# A minibinder against a Bacteroides DUF4248 protein

The target was a DUF4248 domain-containing protein from an uncultured Bacteroides species.

Target sequence: MIQEKETKKYPYMGCYLFTKVAAMYFSTYTRADVCKRCFIEKIEEDKELYEKLKATEFTVTNKYVTPKQMSLIIEYWGIPYGI

Starting binder, 80 residues: SGYIWYIKGDPEAAKKAQELYDNGDIDGLAAFIKEYIKTNPPYPYAYSEEEDRVLVPLIDEDGNVEIIEIPKSDFVEPDQ

In silico complex, binder last:
């Protein structure tokens, strides 16, 4: 089992649509609305992550996820599929 | 008001991004970035010379790219 460890600390430098981030983390679902609902539920369940995200002006109604927000999500959940 | 495009470790790609941007070919720049980021983790970005704004790719559900401007406070510069 090989793990990638070299430079995974640097944040992703682009923005992703909120729905794209949802699809990347919940890629086993084919419906975008299901992915989005699961993503929101998972964020709200993870109280520590959610508080840190709110400090960056994150809301579950934002259109996109900033590089800073994405780096926080990756810190807690790891790298999603497709990055 | 001038933006300088950076791609860590790939000065030829950064030069191409800069040429597309300087020529006003924003659709071509977005297409170039879309293809580039499929295999290269550090995404292309640009800083303003005033240093309070950054141009970054916005990636949609289909992987298409739109170039958007964000505050520097929302951006994290990659490690050297």

The site centred on the target's strand from Cys15 to Leu17. The binder's third strand paired with it through backbone hydrogen bonds, while the binder's fourth strand and tail reached the target's Tyr64 and Thr66 to Lys68. All structures and outcomes here were computed, and no affinity was measured.

A script chose the swaps, all in the binder. Each step was compared with the working design, the best one up to that point.

## The paired strand and surrounding loops

The first step changed Asp60 to Gln and Pro78 to Tyr. Asp60 had rested against the target's Leu17, and Pro78, in the tail, against its Met13. For this variant, predicted affinity declined. It could not be placed reliably on the target, so neither swap could be singled out.

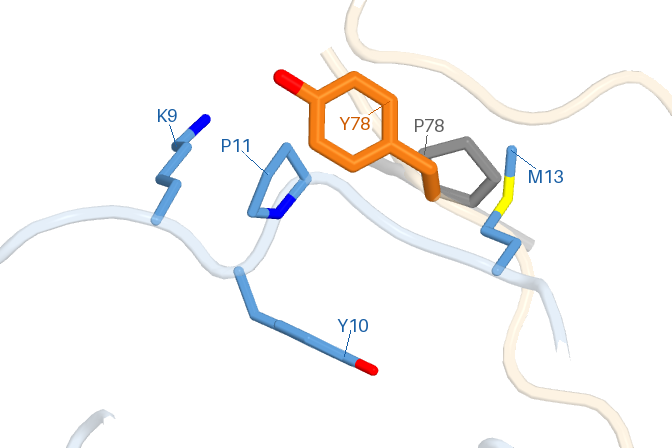
Pro78 to Tyr near the target's Tyr10, Pro11 and Met13, with the old side chain gray, the new one orange and target residues blue. Here and below, any dashes link polar atoms that lie close in one sampled model; the discussion ignores those that don't recur across predictions.

Next came Leu58 to Arg and Ser73 to Tyr. Leu58 had nestled among the target's Cys15, Tyr16, Leu17 and Tyr64, whereas Ser73 only grazed its Lys68. The swaps left a much weaker predicted binder, with no dependable binding geometry. Putting a charge into that hydrophobic patch was the likelier cause, though it was not tested alone.

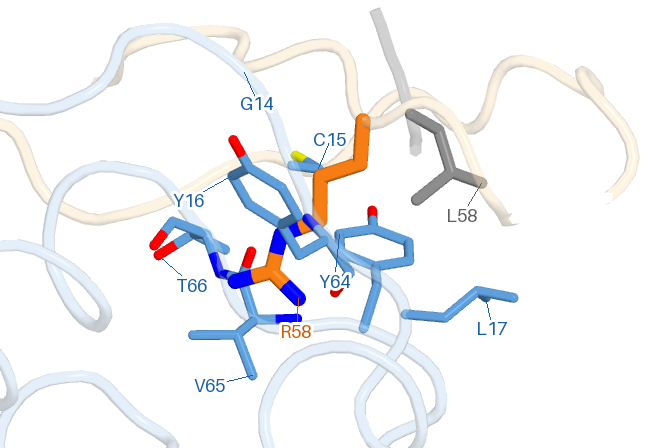
Leu58 to Arg, overlaid on the earlier design's pose, among the target's Cys15, Tyr16, Leu17 and Tyr64.

Tyr43 to Asp was paired with Glu61 to Gln. Tyr43 had covered the target's Met13, Gly14 and Tyr16 and hydrogen-bonded to the last, while Glu61 had hydrogen-bonded to the target's Thr19. Carrying both swaps, the binder was severely impaired in predicted binding, and its position became uncertain. Aspartate lacks tyrosine's reach and broad ring, which may have mattered more than the milder change at 61.

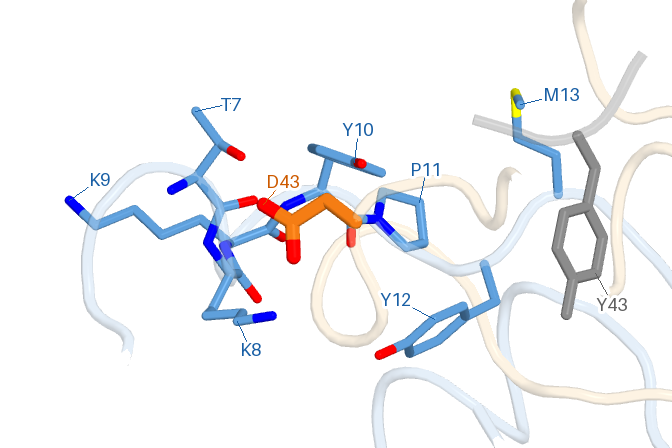
Tyr43 to Asp, overlaid on the earlier design's pose, near the target's Tyr10, Pro11, Tyr12 and Met13.

The following step changed Pro44 to Gln and Val76 to Met. Pro44 had no lasting contact with the target, and Val76 had leaned on the target's Lys68. Computed affinity fell, and no trustworthy complex emerged. Either a looser loop or a poorer fit in the tail could have been responsible.

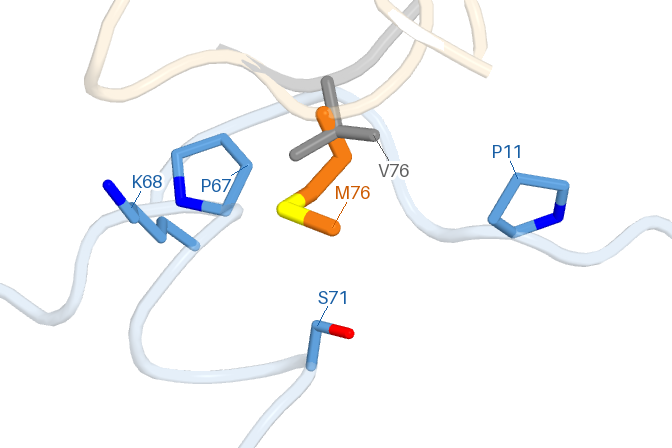
Val76 to Met near the target's Pro67, Lys68 and Ser71.

Val56 to Phe came with Asp79 to Val. Val56, on the third strand, had brushed the target's Met13, Gly14 and Cys15, while Asp79 made no regular contact. The result was expected to bind far more weakly and could not be positioned with confidence. A phenyl ring may have been too large so close to the paired backbones.

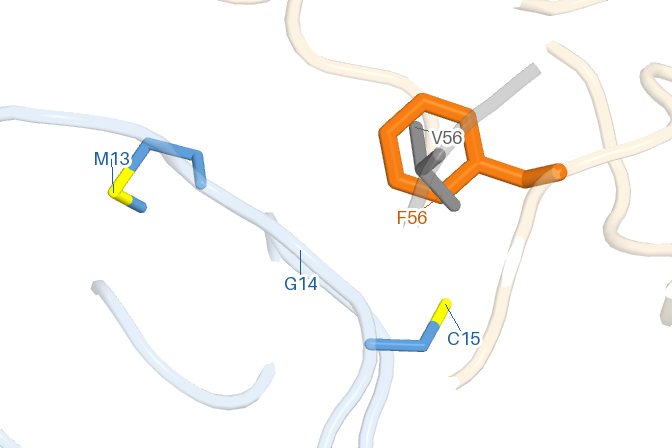
Val56 to Phe beside the target's Met13, Gly14 and Cys15.

## The tail and the approach to the strand

Ala14 to Gly, in the first helix and without steady target contact, accompanied Asp74 to Gln. Asp74 had lain against the target's Thr66 and shared a backbone hydrogen bond with its Lys68. With these swaps, modelled binding improved. Gln74 kept both contacts and added hydrogen bonds to the target's Thr66 and the backbone of its Thr56. The longer amide side chain plausibly explained the gain, since Gly14 stayed out of the interface, but the two were not separated. Both entered the working design.

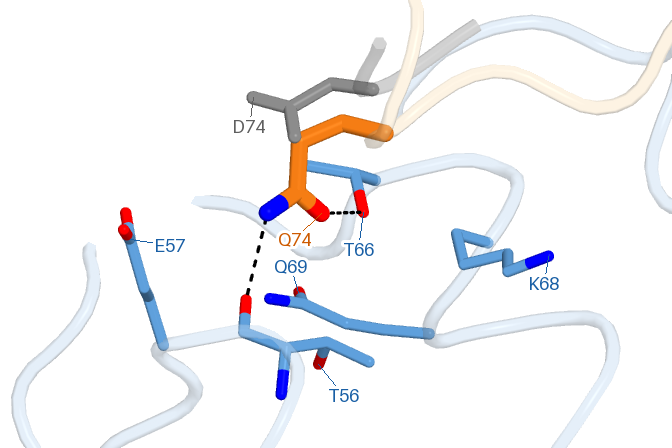
Asp74 to Gln among the target's Thr56, Glu57, Thr66 and Lys68.

Val56 to Ser was then combined with Phe75 to Trp. In the working design, Val56 skimmed the target's Gly14 and Cys15, and Phe75 sat against its Pro67. Predicted affinity rose. Trp75 spanned the target's Gly14 and Pro67, while Ser56 touched as lightly as valine had. The binder's Pro57 lost contact with the target's Gly14, and its Ile70 with Pro67. The larger ring may have filled this space better, although serine could also have helped. Both swaps were kept.

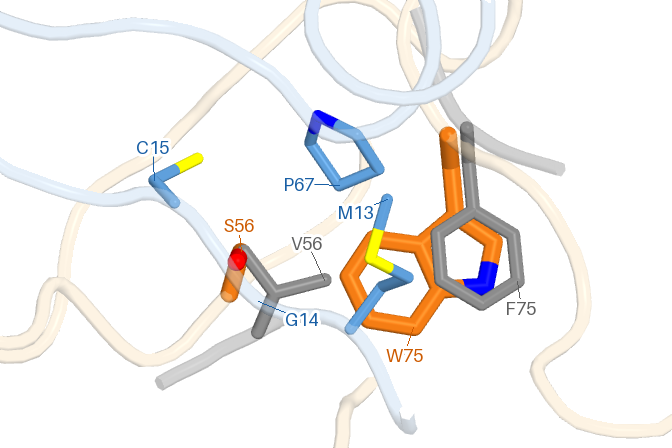
Phe75 to Trp and Val56 to Ser around the target's Met13, Gly14, Cys15 and Pro67.

Pro44, still without a regular partner on the target, was changed to Phe on its own. This left a weaker predicted binder. Phe44 found no partner either, so contacts did not explain the loss. Proline may have held the loop carrying the binder's Tyr43 in shape, which would also fit the earlier glutamine variant.

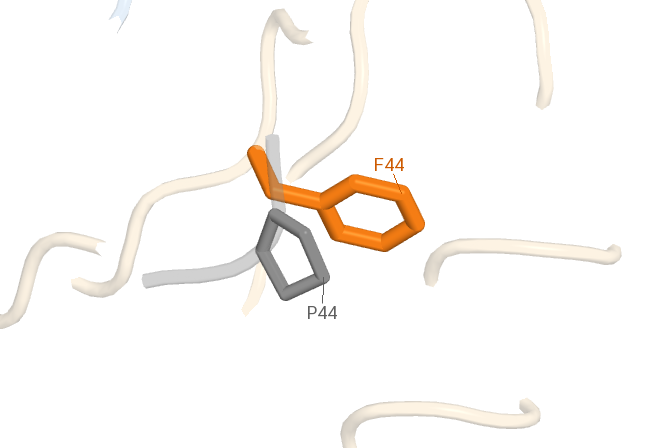
Pro44 to Phe, with no target residue near enough to be shown.

## The third strand and its neighbours

Ile59 to Val was made together with Asp60 to Tyr. Ile59 had formed backbone hydrogen bonds with the target's Cys15 and Leu17 and touched its Tyr16 and Lys20, while Asp60 lay against Leu17. Carrying the pair, the binder was impaired in computed binding. Val59 retained the Cys15 bond and Tyr16 contact but lost the Leu17 bond and Lys20 contact. Tyr60 gained no new partner, and the binder's Tyr43 lost a contact with the target's Tyr12. The strand pairing seemed to have frayed at one end, through either swap.

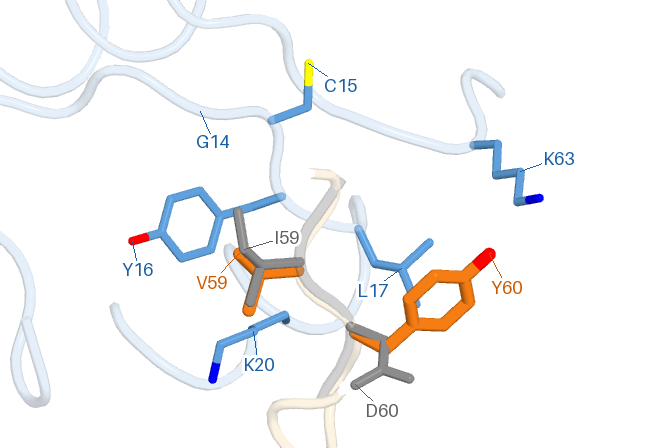
Ile59 to Val and Asp60 to Tyr along the target's Cys15, Tyr16, Leu17 and Lys20.

Ile59, with those same contacts, was next changed to Lys alone. Predicted affinity declined. Lys59 lost both backbone bonds and only grazed the target's Leu17. The binder's Asp60, Glu61 and Trp75 also lost contacts, although its Gln74 gained a hydrogen bond to the target's Glu57. Isoleucine's branched, hydrophobic side chain probably steadied the strand against the target's Tyr16, with a reach that valine lacked. Lysine may also have been repelled by the target's Lys20.

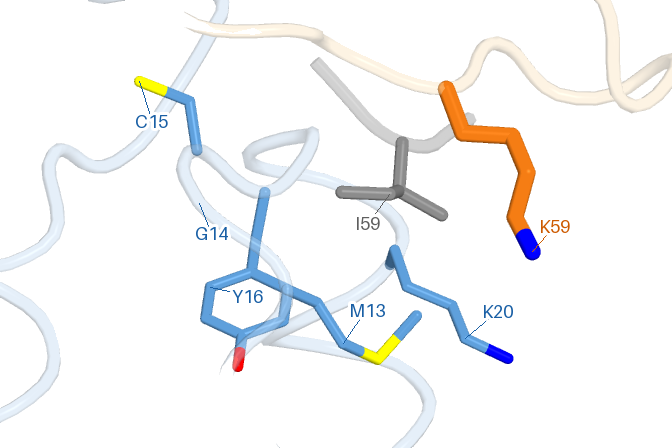
Ile59 to Lys near the target's Cys15, Tyr16 and Lys20.

Leu58 to Tyr was paired with Ile68 to Leu. Both old residues had pressed against the target's Cys15 and Tyr64, with Leu58 also reaching Tyr16 and Leu17. The variant was expected to be a far weaker binder, and its placement was unreliable. Together with the arginine variant, this suggested that position 58 had little room for a longer side chain with a polar tip, though the swap at 68 may have contributed.

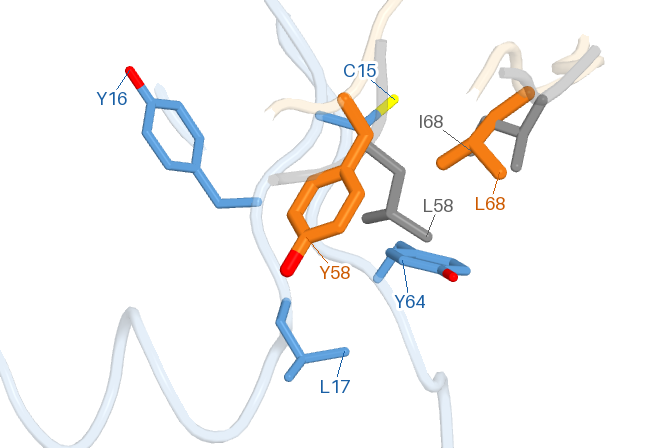
Leu58 to Tyr and Ile68 to Leu facing the target's Cys15, Tyr16, Leu17 and Tyr64.

## The fourth strand and the tail

Gly63, on the fourth strand and with no lasting target contact, was changed to Asp. Modelled binding was improved. Asp63 formed a salt bridge with the target's Lys20, while the binder's Trp75 lost its contact with the target's Gly14. The new charge pair was the likely source of the gain, and this variant became the working design.

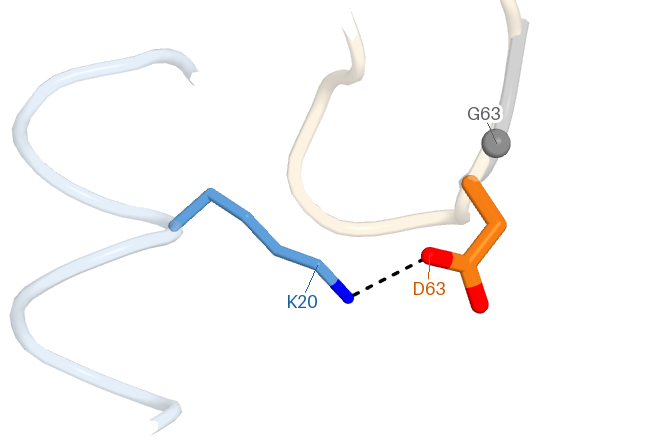
Gly63 to Asp beside the target's Lys20.

Another step changed Ser73, which lightly touched the target's Lys68, to Gln. Predicted affinity held about steady. Gln73 made the same glancing contact, suggesting that this side chain contributed little. The working design kept serine.

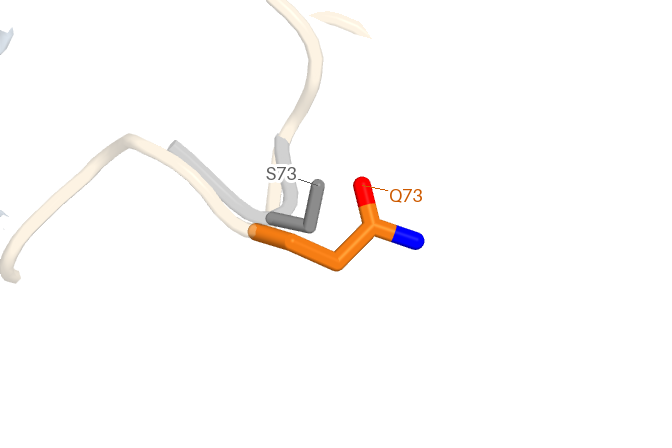
Ser73 to Gln, with no target residue close enough to appear.

Asp63 to Trp came with Gln74 to Ala. Asp63 had paired with the target's Lys20, and Gln74 had hydrogen-bonded to its Thr56, Thr66 and Lys68. The swaps left a much weaker predicted binder with no well-defined pose. Tryptophan cannot form a salt bridge and alanine has no side-chain hydrogen bonds to offer, so two polar anchors were probably lost together.

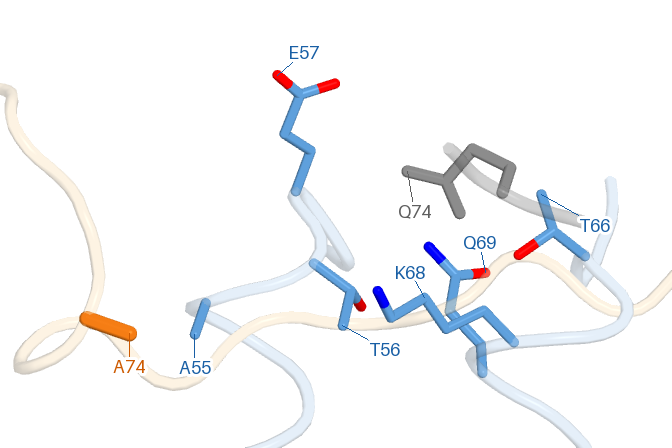
Gln74 to Ala, overlaid on the earlier design's pose, near the target's Thr56, Thr66 and Lys68.

Gln74, holding those same bonds, was then changed to Tyr alone. Computed binding was impaired. Tyr74 kept the backbone bond to the target's Lys68, lay against its Glu57 and Thr66, and hydrogen-bonded to Glu57. The bonds to Thr56 and Thr66 were gone, however, and the new contacts apparently did not make up for them.

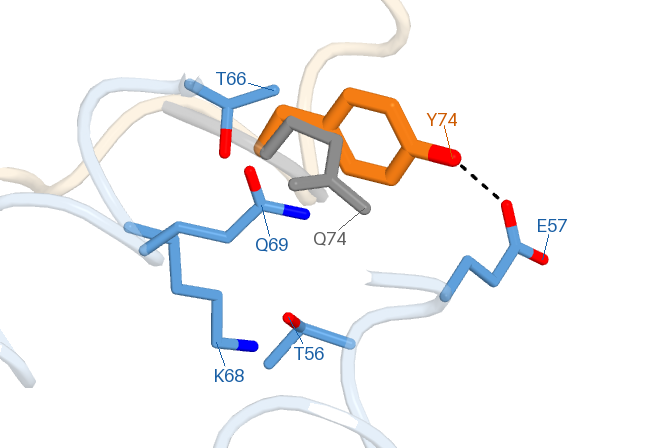
Gln74 to Tyr among the target's Thr56, Glu57, Thr66 and Lys68.

Pro57 to Phe was combined with Ile70 to Glu. Pro57 had touched the target's Gly14 and shared a backbone bond with its Cys15, while Ile70 had covered Cys15 and Tyr64. Predicted affinity dropped sharply. Phe57 kept proline's contacts and added the target's Met13, but Glu70 lost Tyr64. Hydrogen bonds from the binder's Tyr43 to the target's Tyr16, and from its Ser56 to the target's Cys15 backbone, also disappeared. A charge on the hydrophobic patch or crowding by the new ring could each have been responsible.

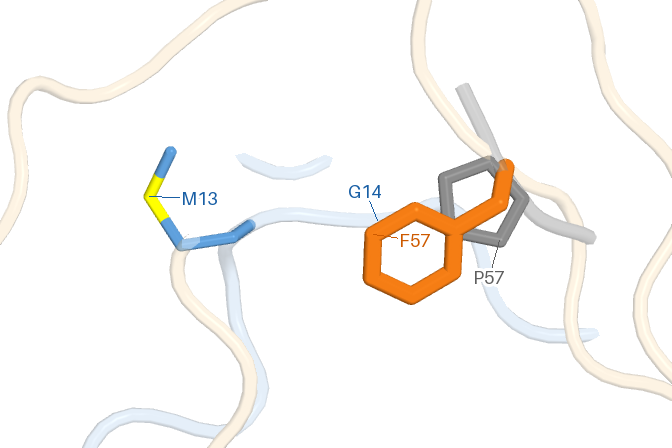
Pro57 to Phe next to the target's Met13 and Gly14.

## What the target wants from a binder

The best design overall carried Ala14 to Gly, Val56 to Ser, Gly63 to Asp, Asp74 to Gln and Phe75 to Trp. It was predicted to bind far better than the start, with a confidently modelled interface.

Final binder: SGYIWYIKGDPEAGKKAQELYDNGDIDGLAAFIKEYIKTNPPYPYAYSEEEDRVLSPLIDEDDNVEIIEIPKSQWVEPDQ

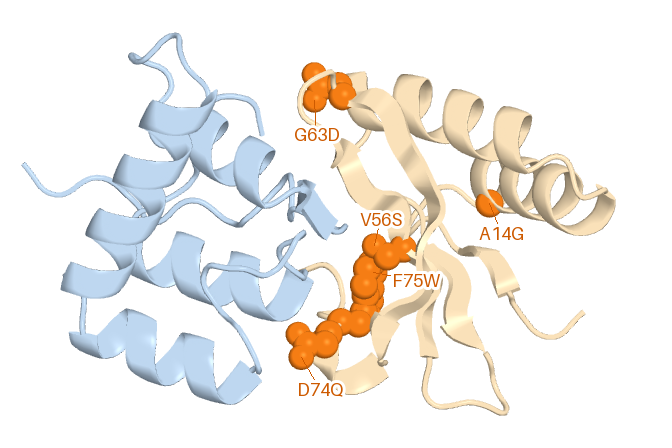
The whole final complex, with the target pale blue, the binder pale orange and the side chains that differ from the start shown as orange spheres.

The predictions favored a binder strand paired with the target's Cys15 to Leu17, with proline at binder position 57 and isoleucine at 59. Aliphatic side chains at 58, 68 and 70 covered the target's Cys15 and Tyr64. Beside them, the binder's Tyr43 and Trp75 lay against the target's Met13, with Tyr43 also bonding to Tyr16 and Trp75 reaching Pro67. A small serine at 56 ended up hydrogen-bonded to the target's Cys15 backbone.

Around this core, the predictions favored well-matched polar groups: aspartate at 63 for the target's Lys20, and glutamine at 74 for its Thr56 and Thr66. The binder's Glu61 kept its bond to the target's Thr19, and position 73 tolerated serine or glutamine.

The clearest things to avoid, each tested alone, were lysine at 59, tyrosine at 74 and phenylalanine in place of Pro44. The predictions also disfavored charges at 43, 58 and 70 and aromatic rings at 56 to 58, although that evidence came only from paired swaps.